# Side-chain swaps in a nanobody against a RelE-family toxin

The target was the RelE-family toxin component of a toxin-antitoxin system from Bacteroidota.

Target sequence: MKVKWAHKAKIDYVDTLSYWKDRNGSTLYPQKIDTAVLKLEKEIAANPYFLAKYNNNLNLYRRSLMRGKYYLYYHIDEYNGVITIARFRSARQIPL

Starting nanobody (VHH), numbered sequentially: EVQLVESGGGLVQAGGSLRLSCVASGIISDNNLLAWYRQPPGNERDWVATIFNKRILYADSVKGRFTVSRDNAKNTLYLQMNSLEPEDTATYYCWDLSRSIWGQGTLVTVSS

Computed backbone of the complex, before any changes:
């Protein structure tokens, strides 16, 4: 299925990378995050339901990355064959 | 379907400069999250730089030497590479996260 990113998810992602770059003075950890996101996006595109948890209140599927440190939240449009990444959040943030 | 095509790669001596282009067949704007990656021979693909709206992030290894820019009128993403070193040798790819698409890459070889 085709994957795209919603505007809020793009902001979430860049804010997370910027936060860690600024805090650490280095992009080593941002690079680890980027690598993990690219890998998980490919897995979701190939099998969007595998290991996903569904959140009824949000009507979104969720998968974790980096041993549970971050979540991708996404919507599956089977009719159009499109997966939309809706949010990218740290596990330390208040749950959606 | 939008396609990305990189160009501007080639052979350059250490200390030299190159400018890479990534032309999109569709509209790109400030709302597109665009990035450059590179894959050194025999290695995994590494992140180089990201541009989204007014925010630009660079990998530590290229900061101060590489500059990313965008020309929305031409649907083109640029990577200006200065002070090139042999470790910059790689195939360079552009990526549009908003559409989740990759270019086919352009080879940069930096000789000593």
């Amino acid at each position: 299925m085709k994957v795209k990113w919603a505007h809020k998810a793009k902001i979430d992602y860049v804010d997370t990378l910027s936060y860690w770059k600024d805090r650490n003075g280095s992009t080593l950890y941002p690079q680890k995050i980027d690598t993990a996101v690219l890998k998980l996006e490919k897995e979701i595109a190939a099998n969007p339901y595998f290991l996903a948890k569904y959140n009824n209140n949000l009507n979104l599927y969720r998968r974790s990355l980096m041993r549970g440190k971050y979540y991708l939240y996404y919507h599956i449009d089977e009719y159009n064959g499109v997966i939309t990444i809706a949010r990218f959040r740290s596990a330390r943030q208040i749950p959606l | 379907e939008v396609q990305l095509v990189e160009s501007g790669g080639g052979l350059v001596q250490a200390g030299g400069s190159l400018r890479l282009s990534c032309v999109a067949s569709g509209i790109i704007s400030d709302n597109n999250l665009l990035a450059w990656y590179r894959q050194p021979p025999g290695n995994e693909r590494d992140w180089v730089a990201t541009i989204f709206n007014k925010r630009i992030l660079y990998a530590d290894s290229v900061k101060g030497r590489f500059t990313v820019s965008r020309d929305n009128a031409k649907n083109t993403l640029y990577l200006q590479m200065n002070s090139l070193e042999p470790e910059d040798t790689a195939t360079y790819y552009c990526w549009d996260l908003s559409r989740s698409i990759w270019g086919q890459g352009t080879l940069v070889t930096v000789s000593s």

All structures and binding outcomes reported here were computed rather than measured.

## The binder's CDR loops

Trial 1 introduced L57G/W95N into the binder's CDR2 and CDR3, which, per the model, probably lowered affinity. Both swaps removed large hydrophobic side chains, but neither the starting design nor the variant could be placed reliably on the target, so no contact explained the loss. The starting design remained the parent, the best design so far and the basis for the next trial.

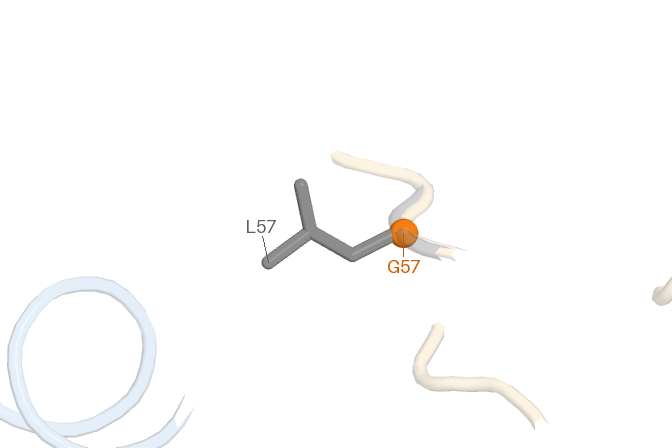
L57G, with the old binder overlaid on the new pose and no target residue near enough to draw (close-ups show old side chains in gray, new ones in orange and target residues in blue). Only one of the repeated predictions is pictured each time, with dashes for its possible hydrogen bonds; the text follows the consensus of the predictions, so the two can differ.

For trial 2, S98W/S100Y in CDR3, the model indicated impaired binding. Two small polar residues became bulky aromatics, but the binding geometry stayed unresolved and offered no explanation.

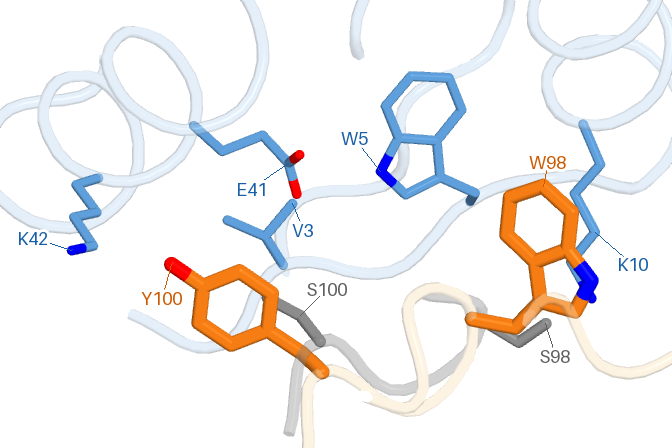
S98W/S100Y with target V3, W5, K10, E41 and K42.

By the model's reckoning, trial 3, N31D/L33V in CDR1, produced a stronger binder than the parent. A defined pose emerged, in which binder D31 formed a hydrogen bond to target H7, plus a salt bridge and a backbone hydrogen bond to target K10. Binder V33 rested against K10 and V14 on the same target helix. An acid beside the lysine and a compact hydrophobe plausibly suited this surface, although their contributions were not separated. This variant became the parent.

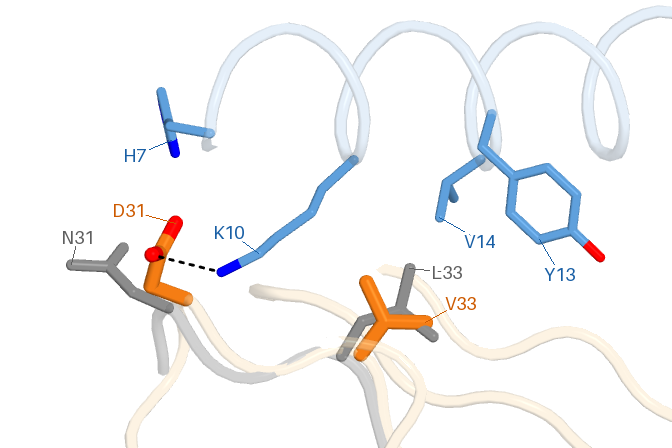
N31D/L33V with target H7, K10, Y13 and V14.

For trial 4, D31E, the predicted effect was unfavorable. The aspartate had engaged target H7 and K10, whereas the glutamate variant had no reliable placement. Since the charge was unchanged, the extra methylene probably put it at a less suitable distance.

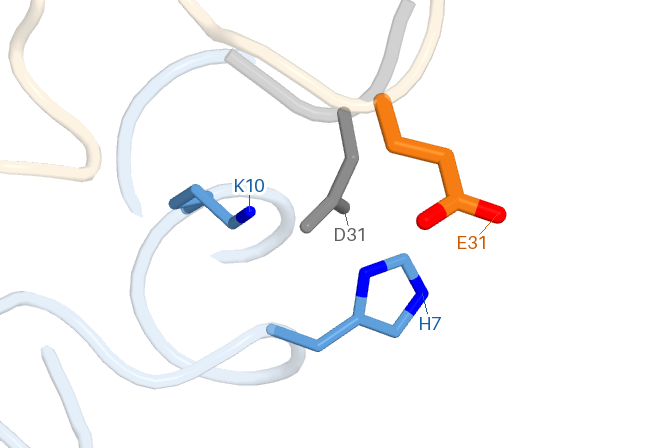
D31E with target H7 and K10.

## The target's N-terminal strand and adjoining helix

With A59V/L97Y in trial 5, the binder was predicted to hold the target far less firmly. In the parent, CDR2 residue A59 had grazed target T27, and CDR3 residue L97 had packed against target W5 and Y13. The variant's pose was uncertain, and either larger side chain could have crowded the interface.

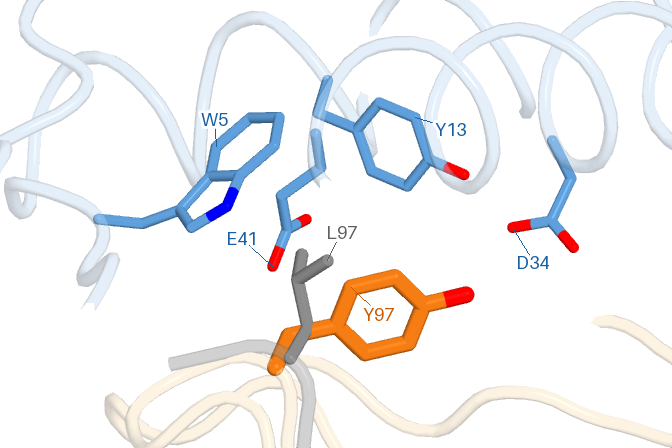
L97Y overlaid on the earlier design's pose, with target W5, Y13, D34 and E41.

In trial 6, S98M sent predicted affinity sharply down. Binder S98 had made a backbone-to-backbone hydrogen bond with W5 on the target strand and a hydrogen bond to target K10. The variant lacked a dependable pose, suggesting that methionine was too large where the backbones met.

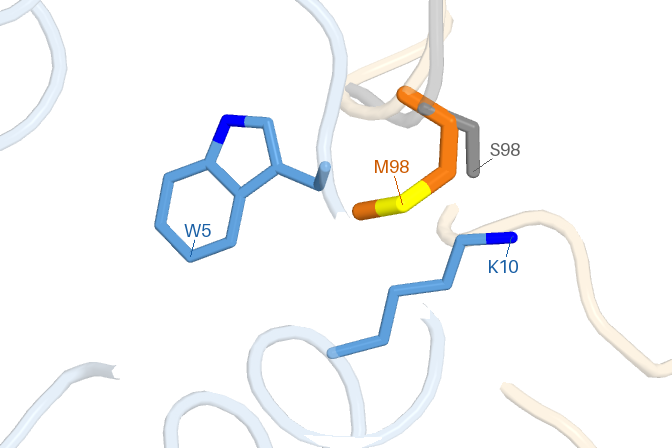
S98M with target W5 and K10.

Per the model, F52V/R99L in trial 7 probably reduced affinity. In CDR2, F52 had covered target K10, I11 and V14, but valine reached only V14. Binder position 99 brushed target V3 both before and after. The smaller hydrophobic footprint at 52 was the likelier cause, though it was not tested alone.

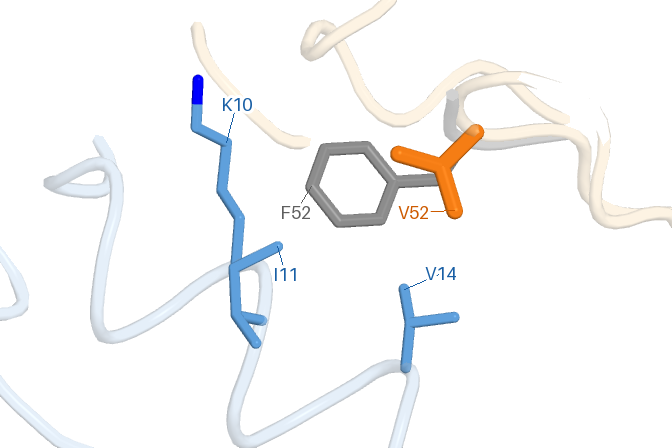
F52V with target K10, I11 and V14.

For trial 8, L57G/L97I, the model returned greatly impaired binding. Binder L57 had lain against target L17, and L97 against target W5 and Y13, while the variant could not be positioned with confidence. Removing the first side chain or moving the branch point of the second could each have spoiled hydrophobic packing.

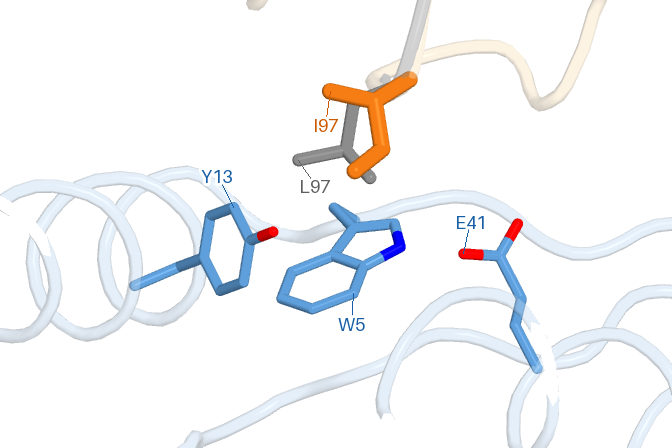
L97I overlaid on the earlier design's pose, with target W5, Y13 and E41.

The N32D/R55H variant of trial 9 was, by the model's estimate, a far stronger binder than the parent. In CDR1, N32 had made no persistent contact, and D32 lightly touched target K10. In CDR2, R55 had packed against target V14 and S18, hydrogen-bonded to S18 and formed a salt bridge with target D15. Histidine kept only the V14 packing at this stage.

Elsewhere, binder D31 and L57 gained packing against target H7 and K21, respectively, and binder Y58 gained a backbone hydrogen bond to target T27. Binder D60 stopped packing against T27, and a like-charge approach between binder K63 and target K21 disappeared. A less positive binder may have settled better against these lysines, outweighing the lost salt bridge. Both swaps were carried forward, with neither individually credited.

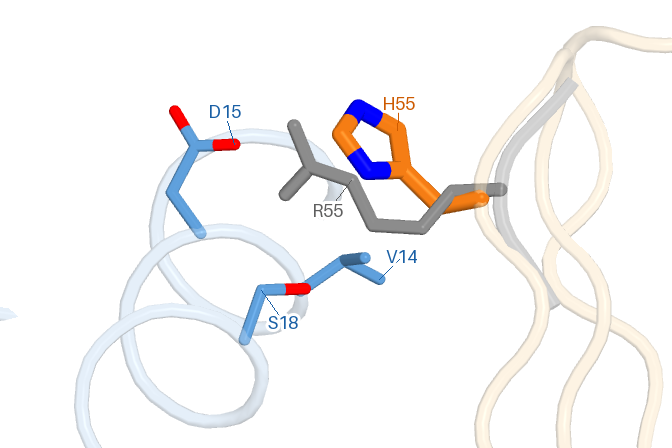
R55H with target V14, D15 and S18.

## The target's helical face

For V33I/Y58F in trial 10, the computed verdict was strongly unfavorable. Binder V33 had fitted against target K10 and V14, and Y58 had made its backbone hydrogen bond to target T27. Although both swaps were conservative, no clear pose remained. Extra bulk at 33 was a possible cause, as was the missing hydroxyl at 58.

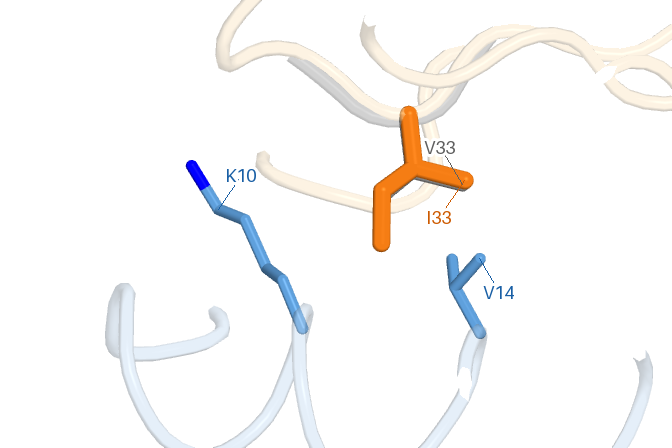
V33I with target K10 and V14.

With V33E/W95I in trial 11, the modelled hold on the target was much weaker, and the pose was again undefined. Glutamate put a charge where valine had met target K10 and V14, while isoleucine removed the broad ring that had lain against target L38. Any attraction to K10 apparently failed to offset the disturbed nonpolar packing.

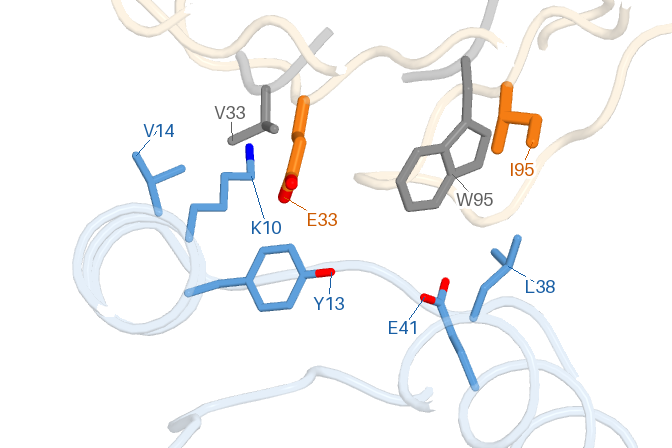
V33E/W95I with target K10, Y13, V14, L38 and E41.

In trial 12, D32F/A59T brought a steep fall in predicted affinity. Binder F32 lost the aspartate's light contact with target K10, and binder D31 stopped packing against target H7. Binder T59 hydrogen-bonded to target Q31, where alanine had only skimmed T27, and framework W47 and D60 gained packing against target D34 and T27. These additions did not compensate, possibly because the negative charge near K10 mattered more.

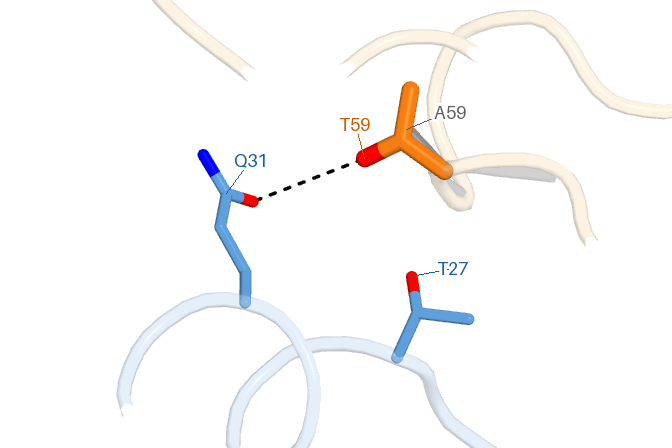
A59T with target T27 and Q31.

## CDR3 along the strand, CDR1 and CDR2 along the helix

According to the model, R99S in trial 13 probably lowered affinity. Either residue made only marginal contact with target V3, but packing was lost between binder D31 and target H7, and between binder L97 and target Y13. The cost therefore appeared to be indirect.

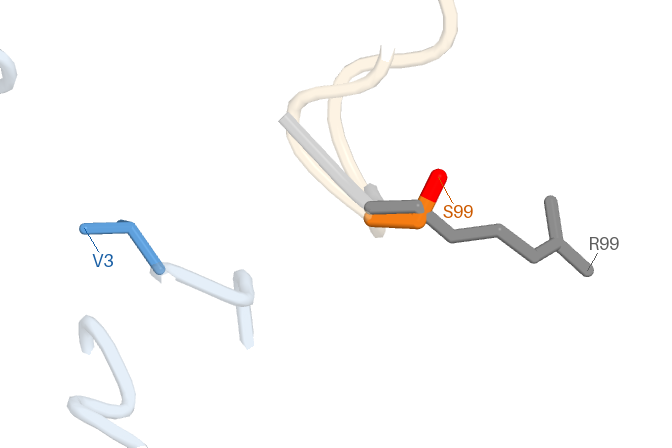
R99S with target V3.

For trial 14, L97Y/R99Y, the calculation gave severely impaired binding. Binder Y97 retained the packing against target W5 and Y13 and added a hydrogen bond to target D34, while Y99 brushed target K4 as well as V3. However, the backbone bond between binder S98 and target W5 was lost, suggesting that the rings displaced the loop from the strand.

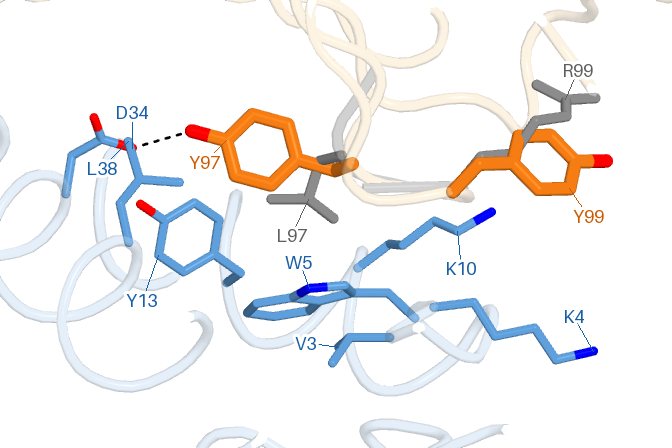
L97Y/R99Y with target V3, K4, W5, K10, Y13, D34 and L38.

By the model's reckoning, D32N/L97G in trial 15 made a much weaker binder than the parent. It removed both the charge near target K10 and the leucine that had met target W5 and Y13, leaving no trustworthy pose. Either loss could have been responsible.

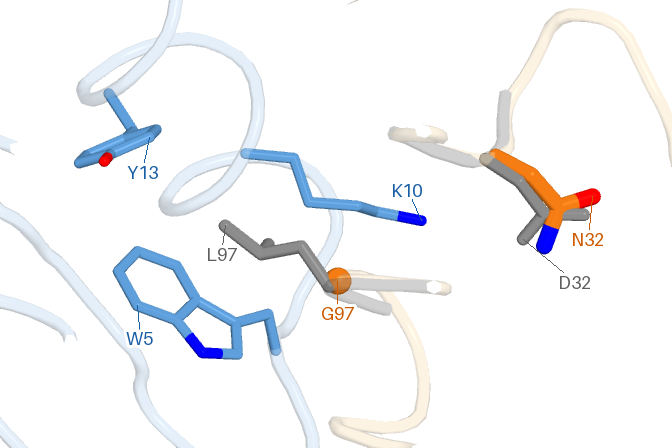
D32N/L97G with target W5, K10 and Y13.

For S98G in trial 16, the predicted verdict was favorable. Glycine gave up serine's hydrogen bond to target K10 but kept the backbone pairing with target W5. Binder R99 gained a backbone hydrogen bond to target K2, and framework W47 gained packing against target D34. Together with S98M, this suggested that close approach to the strand mattered more here than a side-chain bond. The variant became the parent.

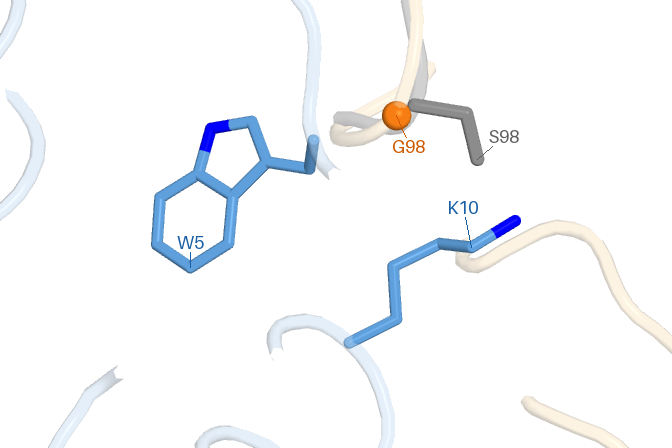
S98G with target W5 and K10.

With F52P in trial 17, the binder was expected to grip the target far less firmly. Phenylalanine had spanned target I11 and V14, whereas proline met only V14. Binder H55 lost its packing against V14 and binder R99 its bond to target K2, although binder D32 gained a salt bridge with target K10. As with valine, reduced coverage of the helix probably hurt, and proline may also have distorted CDR2.

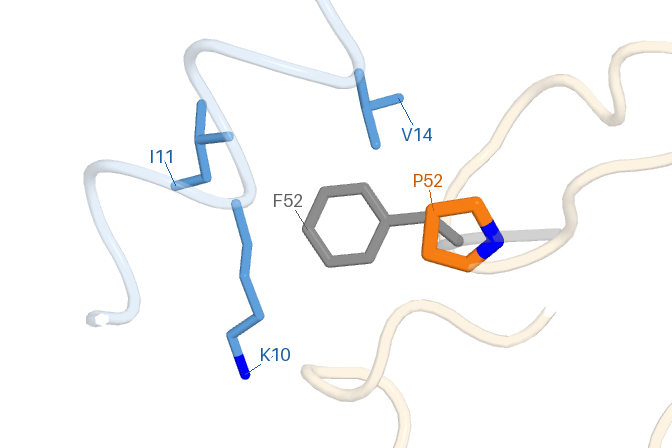
F52P with target K10, I11 and V14.

In trial 18, S100L drove predicted affinity far down. Serine had packed against target V3 and hydrogen-bonded to target E41, while leucine touched both but could not form that bond. The pose shifted, with binder G98 and R99 losing their bonds to the target strand and W47 its contact with target D34. A small hydroxyl side chain appeared to help keep CDR3 aligned.

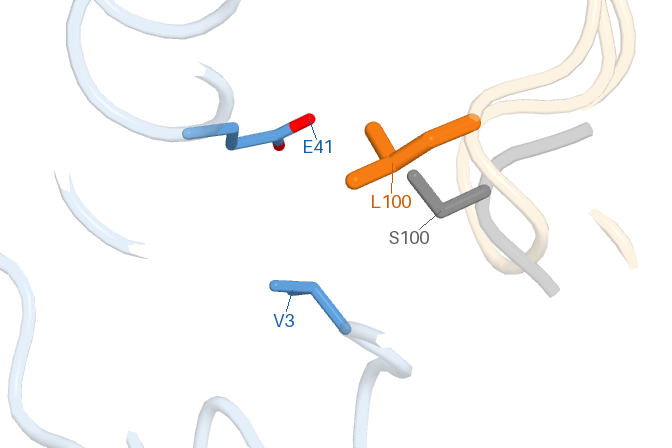
S100L with target V3 and E41.

## The interface as a whole

The best design came from trial 16. It carried N31D/N32D/L33V/R55H/S98G and was predicted to bind far better than the starting nanobody, with a confidently modelled interface.

Final sequence: EVQLVESGGGLVQAGGSLRLSCVASGIISDDDVLAWYRQPPGNERDWVATIFNKHILYADSVKGRFTVSRDNAKNTLYLQMNSLEPEDTATYYCWDLGRSIWGQGTLVTVSS

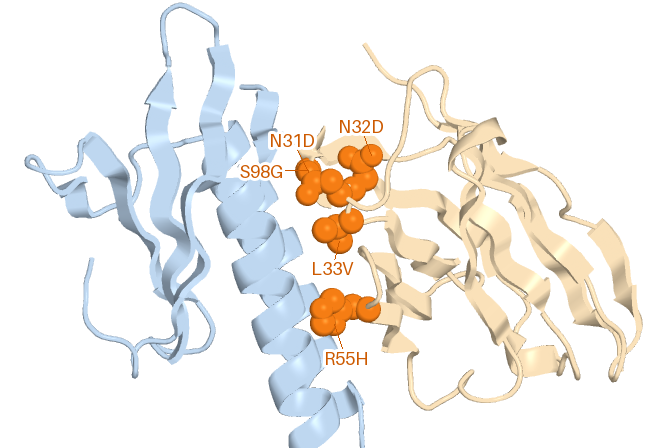
The final complex, with the target in pale blue, the binder in pale orange and side chains that differ from the start as orange spheres.

Along the target helix bearing K10 and V14, the predictions favored aspartates at binder positions 31 and 32, a compact valine at 33, a broad aromatic at 52, histidine at 55 and leucine at 57, though several of these preferences rested on paired swaps. In the final model, D31 retained only its backbone hydrogen bond to target K10, and H55 also bonded to target S18.

At the target strand, they favored leucine at binder position 97 against W5 and Y13, glycine at 98 for backbone pairing, arginine at 99, and a small hydrogen-bond donor at 100 facing target E41. Binder aromatics Y37, W47, W95 and W102 covered the target surface around D34 and L38, while binder Y58 and D60 hydrogen-bonded to target T27. None of these six was varied alone.

The predictions argued against lengthening the acid at 31, replacing the aromatic at 52 with a smaller residue, or adding bulk at 97, 98 or 100. They favored keeping CDR3 paired with the target strand over gaining extra side-chain contacts at its expense.